# Nanobody edits against a Bradyrhizobium PqqD family protein

The target is a PqqD family protein from Bradyrhizobium.

Target sequence: MALTTTVPQLISQQFDSEVVLANYQNGVYYNLDGSAAQIWLGLKANRTVEEIARALADTTGDDPASIAQAVQAFTDSMLAEGLIAEGTADARLETWAPVLSGAFVTPEFQRFDNLRELLLMDPVHDAGEEGWPLREPHDG

Starting nanobody, numbered sequentially along the chain: EVKLVESGGGLVQPGGSLRLSCAASGSDVILLLMGWYRQTPGKQRDLVADILYDGSTRYGDSVKGRFTISRDNTKNTVYLQMNSLKPEDTAVYYCYGSDLIRQHYWGQGTQVTVSS

In silico complex, binder last:
């Protein structure tokens, strides 16, 4: 089953070790961190579920069978939510490996439905109350 | 890392037109919202127009019907077509954008002057 991270109306952005996905049609966004972010990035790099699970087991040293089951279950949940789809695979990246520290943690995504409200806030009037003047030192 | 570069400002007579452009570069960051603010001396920046990645737009009351905002997502560029310009449109126009985690980016500004 070929999976793609290229889904209509869905855009993504990686920030450090996290991935944010946004559906600008229905105003929902998602945060993926840890293993969840790495699974999604592996799919974007055109790795199979099996390749991703193997890489996570190698990286963490945790039980390969447990990791394979968790990766498959998370992939199924992303399919159900519309965060990935069956279709033409993404372009294969020449290199990809998961970036994780510590033990394997069961992957989950957090879902939020207030994207348009947040993006349409006035940045001038909101500057003193919401965090853009408090942006992390990594500008950009 | 994201850099916004405005162009197209200048001096124009009342009733004239200008087209502003703003290109985002320096990163693969997607700017879900892009737009234009303007500022006159001693005042806060005011919304002129903005546009979401899906093409939906919003306009300030004083420019609605005269200005048109558009974007080319493949070039990470936003445009502002300004028609029927009035002296009160004189200001520094700033491009801005917001990414998926609501970080805001501002251009350096470009002067638009409408005078007879």
């Amino acid at each position: 089953m070929a999976l793609t991270t290229t889904v209509p109306q869905l855009i993504s952005q990686q920030f450090d070790s996290e991935v944010v996905l946004a559906n600008y049609q229905n105003g929902v966004y998602y945060n993926l961190d840890g293993s969840a972010a790495q699974i999604w990035l592996g799919l974007k790099a055109n790795r199979t579920v099996e390749e991703i699970a193997r890489a996570l087991a190698d990286t963490t040293g945790d039980d390969p069978a447990s990791i394979a089951q968790a990766v498959q279950a998370f992939t199924d949940s992303m399919l159900a939510e519309g965060l990935i789809a069956e279709g033409t695979a993404d372009a294969r990246l020449e290199t990809w490996a998961p970036v994780l520290s510590g033990a394997f943690v069961t992957p989950e995504f957090q879902r939020f439905d207030n994207l348009r409200e947040l993006l349409l806030m006035d940045p001038v009037h909101d500057a003193g109350e919401e965090g853009w003047p408090l942006r992390e030192p990594h500008d950009g | 890392e994201v850099k916004l570069v405005e162009s197209g400002g200048g001096l124009v007579q009342p009733g004239g037109s200008l087209r502003l452009s703003c290109a985002a570069s320096g990163s693969d960051v997607i700017l879900l919202l892009m737009g234009w603010y303007r500022q006159t001396p001693g005042k806060q920046r005011d919304l002129v127009a903005d546009i979401l990645y899906d093409g939906s737009t919003r306009y300030g009351d004083s420019v609605k019907g005269r200005f048109t905002i558009s974007r080319d997502n493949t070039k990470n560029t936003v445009y502002l077509q300004m028609n029927s310009l009035k002296p009160e449109d004189t200001a520094v126009y700033y491009c801005y954008g917001s990414d998926l985690i609501r970080q805001h980016y501002w251009g350096q500004g470009t002067q638009v002057t409408v005078s007879s």

Every structure and every effect on binding described here comes from computation rather than experiment.

## 1. p.His104Glu

Binder His104, in CDR3, rests against target Pro123 and Trp132. Given p.His104Glu, the binder is predicted to bind worse. Glutamate keeps Pro123 but not Trp132, the pose shifts, and binder Arg58 loses target Leu120. These losses may explain the decline, and the starting sequence remains the working design.

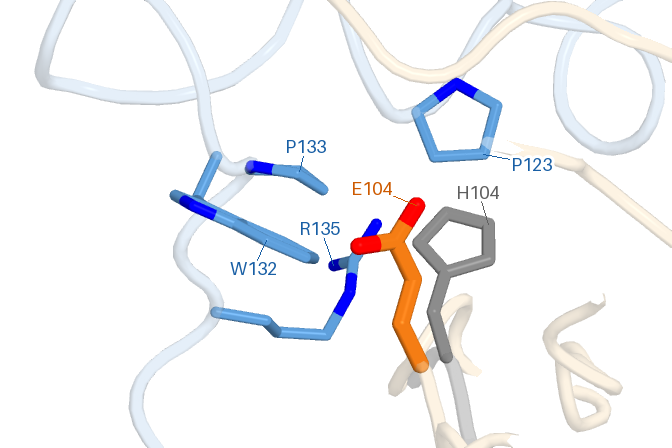
p.His104Glu near target Pro123 and Trp132, with the old side chain gray, the new one orange and target residues blue. Each close-up shows one of several predicted models, with close polar atoms joined by dashes; the description keeps to bonds found in a majority of the models.

## 2. p.Arg102Leu

Binder Arg102, in CDR3, touches target Leu118. The predicted binding outlook for p.Arg102Leu is neutral. Leucine reaches both Leu118 and Leu119, and binder Leu33 also meets Leu119. The added nonpolar contact apparently counts for little, and the edit is not kept.

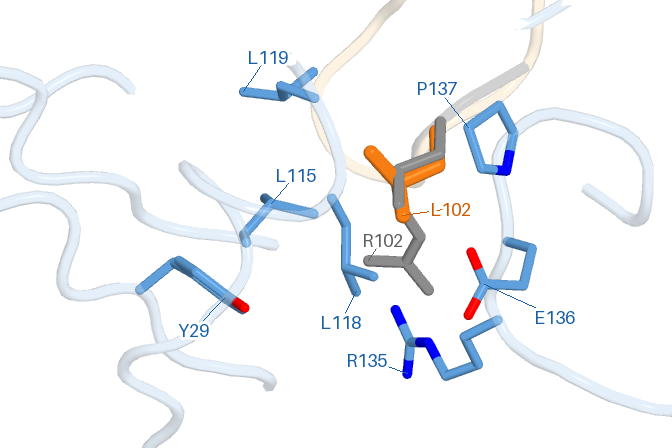
p.Arg102Leu near target Leu115, Leu118 and Leu119.

## 3. p.Tyr53His + p.Asp54Asn + p.Arg58Pro

In CDR2, Tyr53 contacts target Ile11 and Tyr24, Asp54 forms a salt bridge with target Arg116, and Arg58 hydrogen-bonds to the target's Leu120 backbone. Relative to the working design, this mutant is expected to bind far worse. No reliable placement emerges. Asparagine lacks the bridging charge and proline cannot donate a hydrogen bond, but the edits' effects cannot be separated.

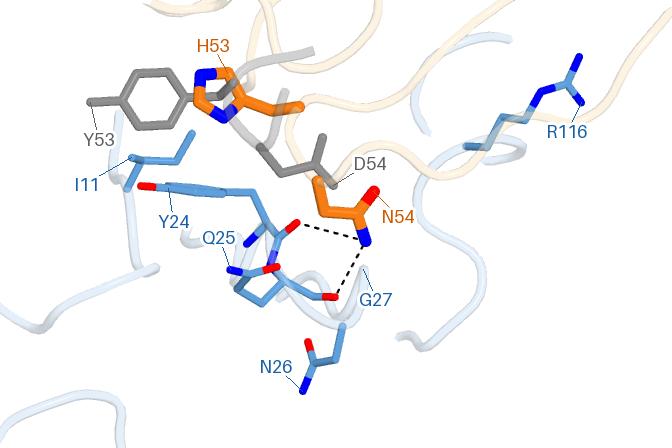
p.Asp54Asn and p.Tyr53His near target Ile11, Tyr24 and Arg116.

## 4. p.Leu32Met + p.Arg102Leu + p.Gln103Asn

Leu32, in CDR1, contacts target Ile11, Leu115 and Leu119. In CDR3, Arg102 touches target Leu118 and Gln103 grazes target Phe15. With these edits, the binder is predicted to bind no differently. Met32 loses Leu115, Leu102 adds Leu119, and Asn103 makes no lasting contact, while binder Gln44 gains a hydrogen bond to target His125. Gains and losses may cancel, and the working design stands.

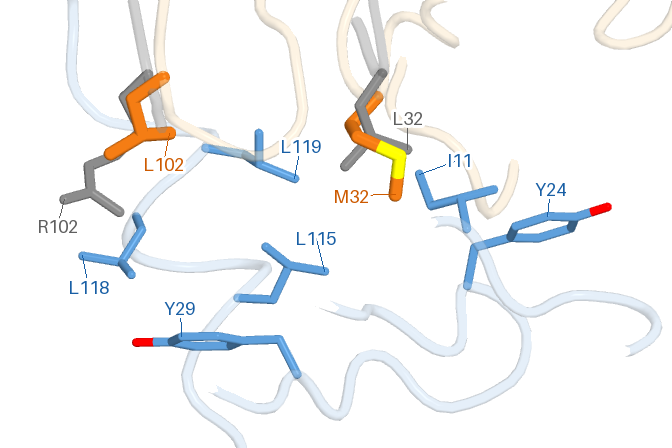
p.Arg102Leu and p.Leu32Met near target Ile11, Leu115, Leu118 and Leu119.

## 5. p.Arg102Tyr

Binder Arg102, which lies against target Leu118, now becomes aromatic. The computed binding outlook is neutral. Tyrosine adds Leu119, and a shifted pose brings target Arg135 against binder Leu52 and into a salt bridge with binder Asp50. Arg135 also approaches binder Arg58, where repulsion may offset the gain. The edit is not kept.

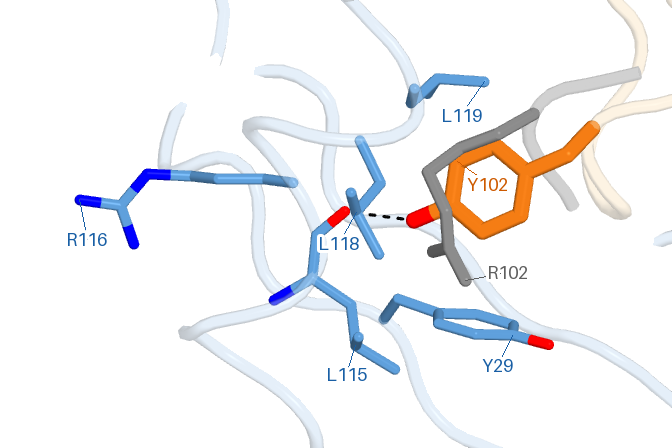
p.Arg102Tyr near target Leu115, Leu118 and Leu119.

## 6. p.Ile30Thr + p.Asp54Ser + p.Gln103Asn

Ile30, in CDR1, contacts target Ile11, Asp54 pairs with target Arg116, and Gln103 brushes target Phe15. Compared with the working design, this mutant is expected to bind far worse. Its position on the target is uncertain. Mutant 4 tolerates Asn103, so the lost charge at 54 or the greater polarity at 30 is the likelier cause.

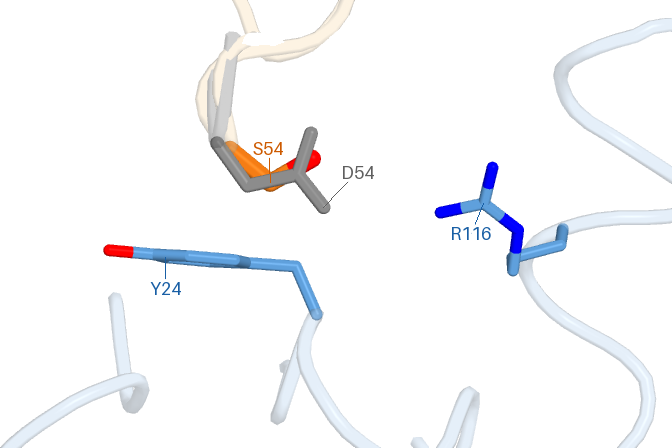
p.Asp54Ser near target Tyr24 and Arg116, with the mutant laid onto the earlier design's pose.

## 7. p.Ser98Lys

Binder Ser98, in CDR3, only skims target Leu119. Given p.Ser98Lys, the binder is predicted to bind better. Lysine hydrogen-bonds to the Leu119 backbone, plausibly because its long side chain reaches a carbonyl that serine cannot. As the pose shifts, binder Tyr53 gains target Leu115 and Arg116, although binder Tyr37 and Arg58 lose target Pro123 and Leu120, respectively. This mutant becomes the working design.

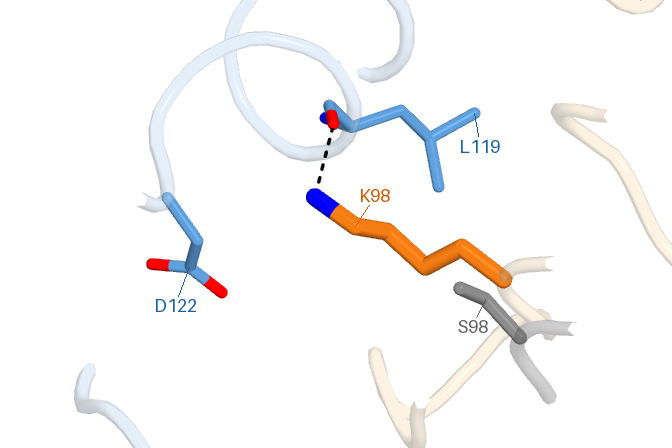
p.Ser98Lys near target Leu119 and Asp122.

## 8. p.Tyr53Met + p.Arg102Leu + p.His104Glu

Binder Tyr53 now contacts target Tyr24, Leu115, Arg116 and Leu119, and hydrogen-bonds to the Arg116 backbone. Arg102 touches target Leu118, and His104 meets target Val124 and Trp132. The modelled binding outlook is strongly positive.

Met53 retains only Tyr24, Leu102 adds Leu119, and Glu104 lies against Pro123 and Val124, hydrogen-bonding to the Val124 backbone. The pose shifts, restoring the contacts that binder Tyr37 and Arg58 lost in mutant 7. Neither Leu102 nor Glu104 helps alone in the starting sequence, so the gain may come from Met53, from the combination, or from having Lys98 present. All three edits join the working design.

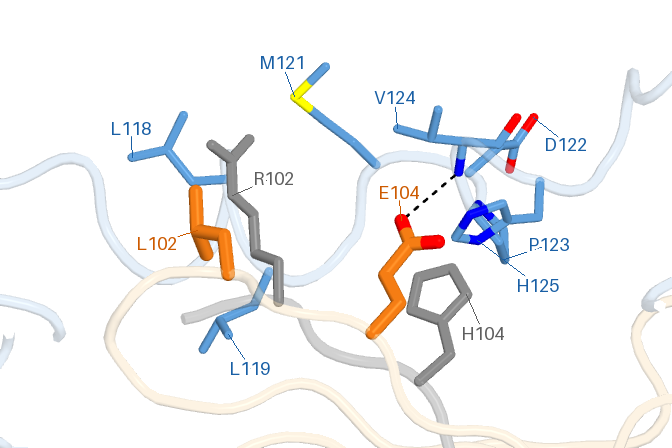
p.His104Glu and p.Arg102Leu near target Leu118, Leu119, Pro123 and Val124.

## 9. p.Met53Tyr + p.Leu102Arg + p.Glu104Arg

Binder Met53 touches target Tyr24, Leu102 covers target Leu118 and Leu119, and Glu104 bonds to the target's Val124 backbone. Relative to the working design, this mutant is expected to bind far worse. Tyr53 adds Leu115 and Leu119, Arg102 loses Leu119, and Arg104 bonds to the Pro123 backbone instead. Binder Tyr37 and Tyr96 leave Pro123, and binder Arg58 loses its hydrogen bond, suggesting that the previous seating is undone.

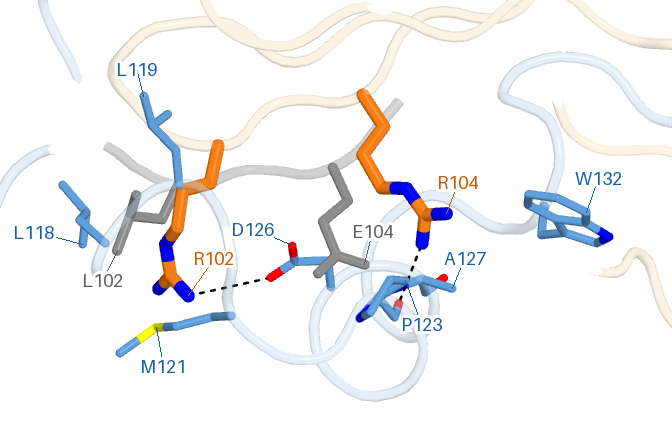
p.Glu104Arg and p.Leu102Arg near target Leu118, Leu119 and Pro123.

## 10. p.Leu32Ile + p.Leu100Tyr + p.Gln103Leu

Binder Leu32 contacts target Ile11 and Leu119, and Gln103 grazes target Gln13. Leu100, in CDR3, nestles among target Ile11 to Gln13, Val20 to Ala22, and Leu115. With these edits, the binder is predicted to bind far worse. Ile32 keeps its partners and Leu103 has no stable one. Tyr100 hydrogen-bonds to Gln13 but loses Ser12, Leu21, Ala22 and Leu115, while binder Asp99 and Glu104 lose hydrogen bonds. The ring may be too bulky, though it is not tested alone.

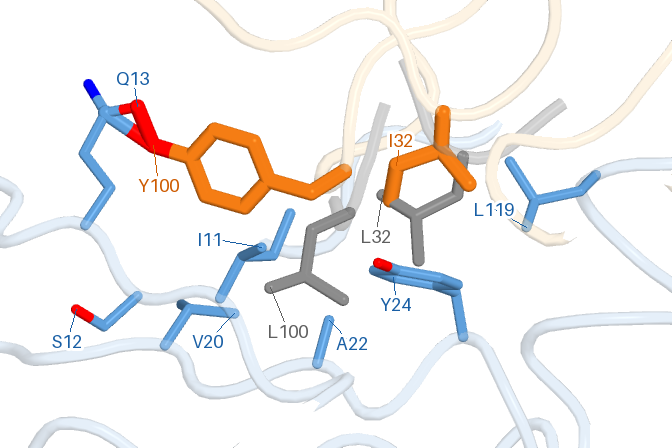
p.Leu100Tyr and p.Leu32Ile near target Ile11, Gln13, Val20 and Leu119.

## 11. p.Leu102Phe

Binder Leu102 rests on target Leu118 and Leu119. The predicted binding outlook for p.Leu102Phe is neutral. The ring additionally reaches target Tyr29 and Leu115, but binder Asp99 and Leu100 lose their hydrogen bonds to target Gln13. The exchange appears even, and Leu102 stays.

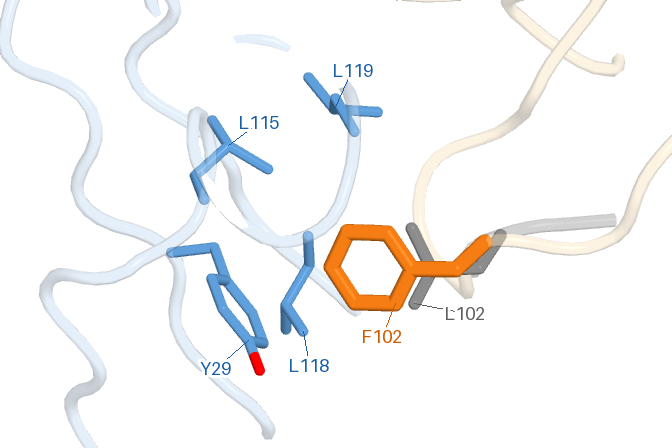
p.Leu102Phe near target Tyr29, Leu115, Leu118 and Leu119.

## 12. p.Ile30Val + p.Arg58Leu + p.Tyr96Trp

Binder Ile30 touches target Ile11, Arg58 bonds to the target's Leu120 backbone, and Tyr96, in CDR3, meets target Pro123. Against the working design, this mutant is expected to bind far worse. Val30 keeps Ile11, but Leu58 and Trp96 make no lasting contact, and binder Tyr37 and Leu52 slip off Pro123 and Leu120. Leucine's side chain cannot replace the hydrogen bond and tryptophan may fit poorly, so either could be responsible.

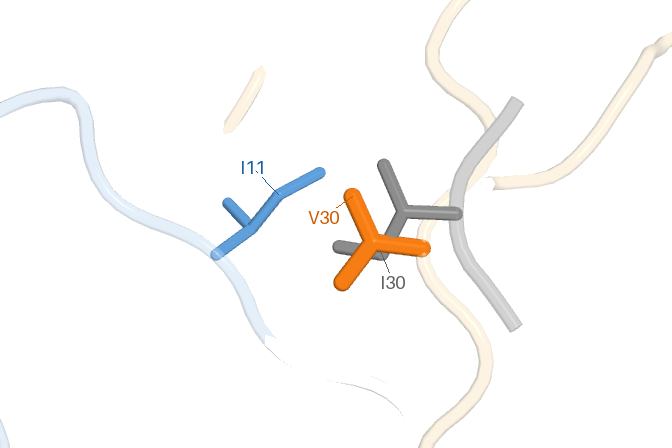
p.Ile30Val near target Ile11.

## 13. p.Leu32Pro

Binder Leu32 lies between target Ile11 and Leu119. Given p.Leu32Pro, the binder is predicted to bind better. Proline keeps both partners and binder Leu33 gains Leu119, while binder Leu100 and Ile101 lose target Leu21 and Val20, respectively. The contacts do not clearly explain the gain, though proline may stiffen CDR1 in a suitable shape. The working design takes Pro32.

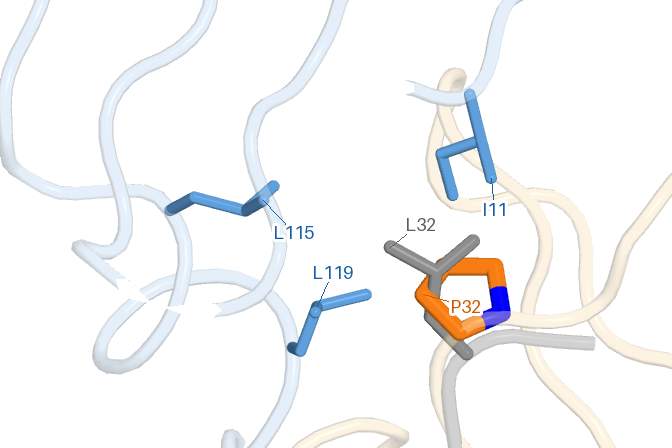
p.Leu32Pro near target Ile11, Leu115 and Leu119.

## 14. p.Pro32Tyr

Binder Pro32 touches target Ile11 and Leu119. The computed binding outlook for p.Pro32Tyr is strongly negative. Tyrosine leaves Ile11, gains Ala22, Tyr24 and Leu115, and hydrogen-bonds to the Tyr24 backbone. The pose shifts and binder Leu100 loses Leu115, suggesting that the large ring disturbs the fit despite its added contacts.

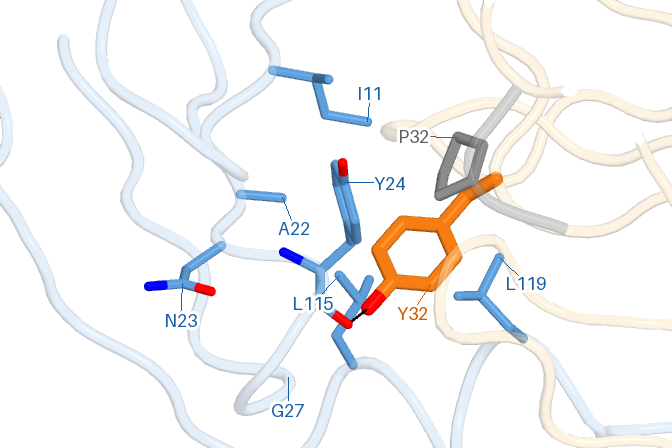
p.Pro32Tyr near target Ile11, Ala22, Tyr24, Leu115 and Leu119.

## 15. p.Asp54Asn + p.Leu100Gly + p.Ile101Leu

Binder Asp54 touches target Gln25 and pairs with Arg116. Leu100 fills the site around target Ile11, Gln13 and Val20, and Ile101, also in CDR3, meets target Phe15. Relative to the working design, this mutant is expected to bind far worse. No dependable pose is found. Losing the charge at 54 and the side chain at 100 could each contribute.

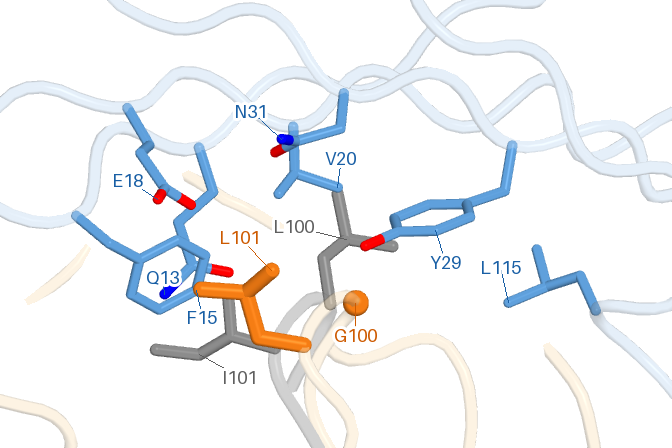
p.Leu100Gly and p.Ile101Leu near target Gln13, Phe15, Val20 and Leu115.

## 16. p.Leu33Ile

Binder Leu33, in CDR1, contacts target Leu119. With p.Leu33Ile, the binder is predicted to bind no differently. The similarly nonpolar isoleucine keeps that contact. In a shifted pose, binder Ser56 and Lys98 gain hydrogen bonds to target Arg116 and the Leu118 backbone, respectively, while binder Leu102 loses Leu119. These changes seem to balance, and Leu33 stays.

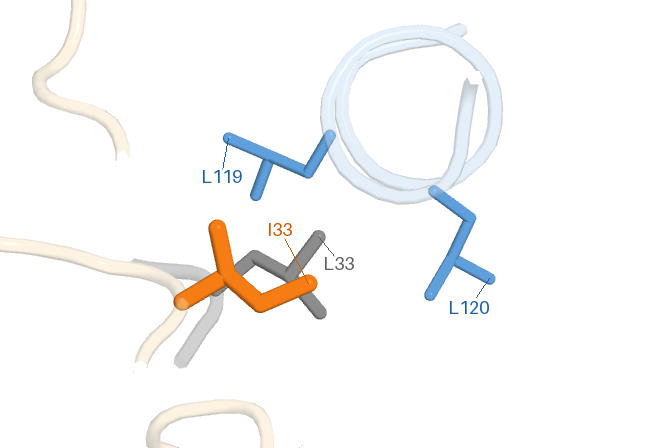
p.Leu33Ile near target Leu119 and Leu120.

## 17. p.Lys98Glu

Binder Lys98 lies against target Leu119 and hydrogen-bonds to the backbone of Leu119 and Met121. The modelled binding outlook for p.Lys98Glu is strongly negative. Glutamate still touches Leu119 but loses the hydrogen bonds, and the pose shifts. Backbone carbonyls suit lysine's amine and not a carboxylate, which probably explains the decline.

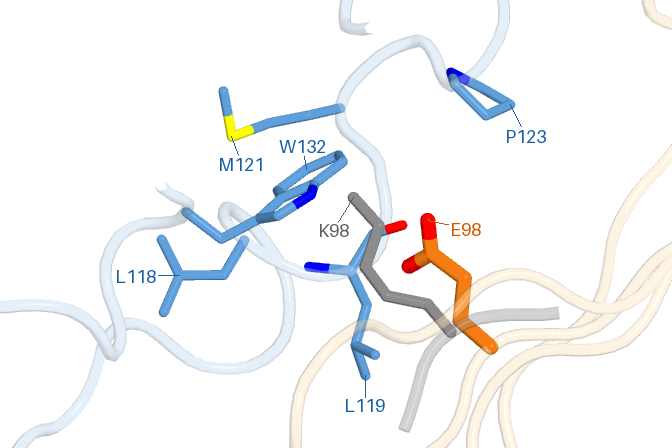
p.Lys98Glu near target Leu118, Leu119 and Met121.

## Final design

The best design is mutant 13, carrying p.Leu32Pro + p.Tyr53Met + p.Ser98Lys + p.Arg102Leu + p.His104Glu. It is predicted to bind far better than the starting nanobody, with a confidently modelled interface.

Final sequence: EVKLVESGGGLVQPGGSLRLSCAASGSDVILPLMGWYRQTPGKQRDLVADILMDGSTRYGDSVKGRFTISRDNTKNTVYLQMNSLKPEDTAVYYCYGKDLILQEYWGQGTQVTVSS

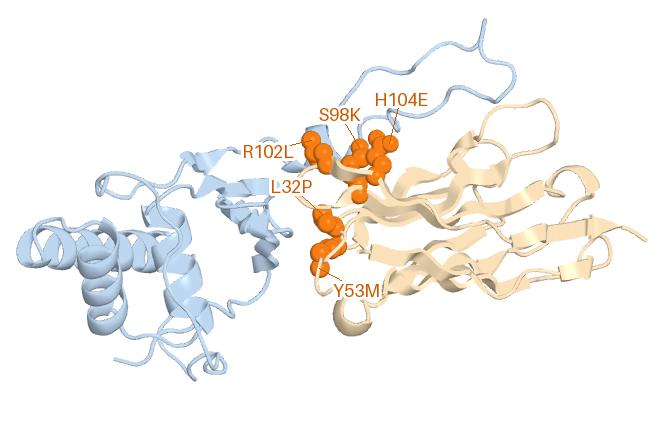
The final complex, with the target pale blue, the binder pale orange and side chains that differ from the start as orange spheres.

## What the target wants

The predictions favor nonpolar cover for target Ile11, Leu115 and Leu119, combined with hydrogen bonds to the backbone from Leu119 to Val124. The clearest single-edit evidence supports a long, positive hydrogen-bond donor at binder position 98 and a compact proline at 32. Met53, Leu102 and Glu104 are favored as a group alongside Lys98. Position 102 otherwise tolerates varied side chains, and 33 accepts leucine or isoleucine.

Evidence from combined edits favors keeping the binder's acidic Asp54 opposite target Arg116, Arg58 at the Leu120 backbone, Tyr96 against Pro123, and a leucine-sized residue at 100 among Ile11, Gln13 and Val20. The predictions argue against an acid at 98, tyrosine at 32 and, less certainly, an uncharged residue at 54 or a large size change at 100. Added contacts alone do not reliably improve predicted binding, especially when they displace existing ones.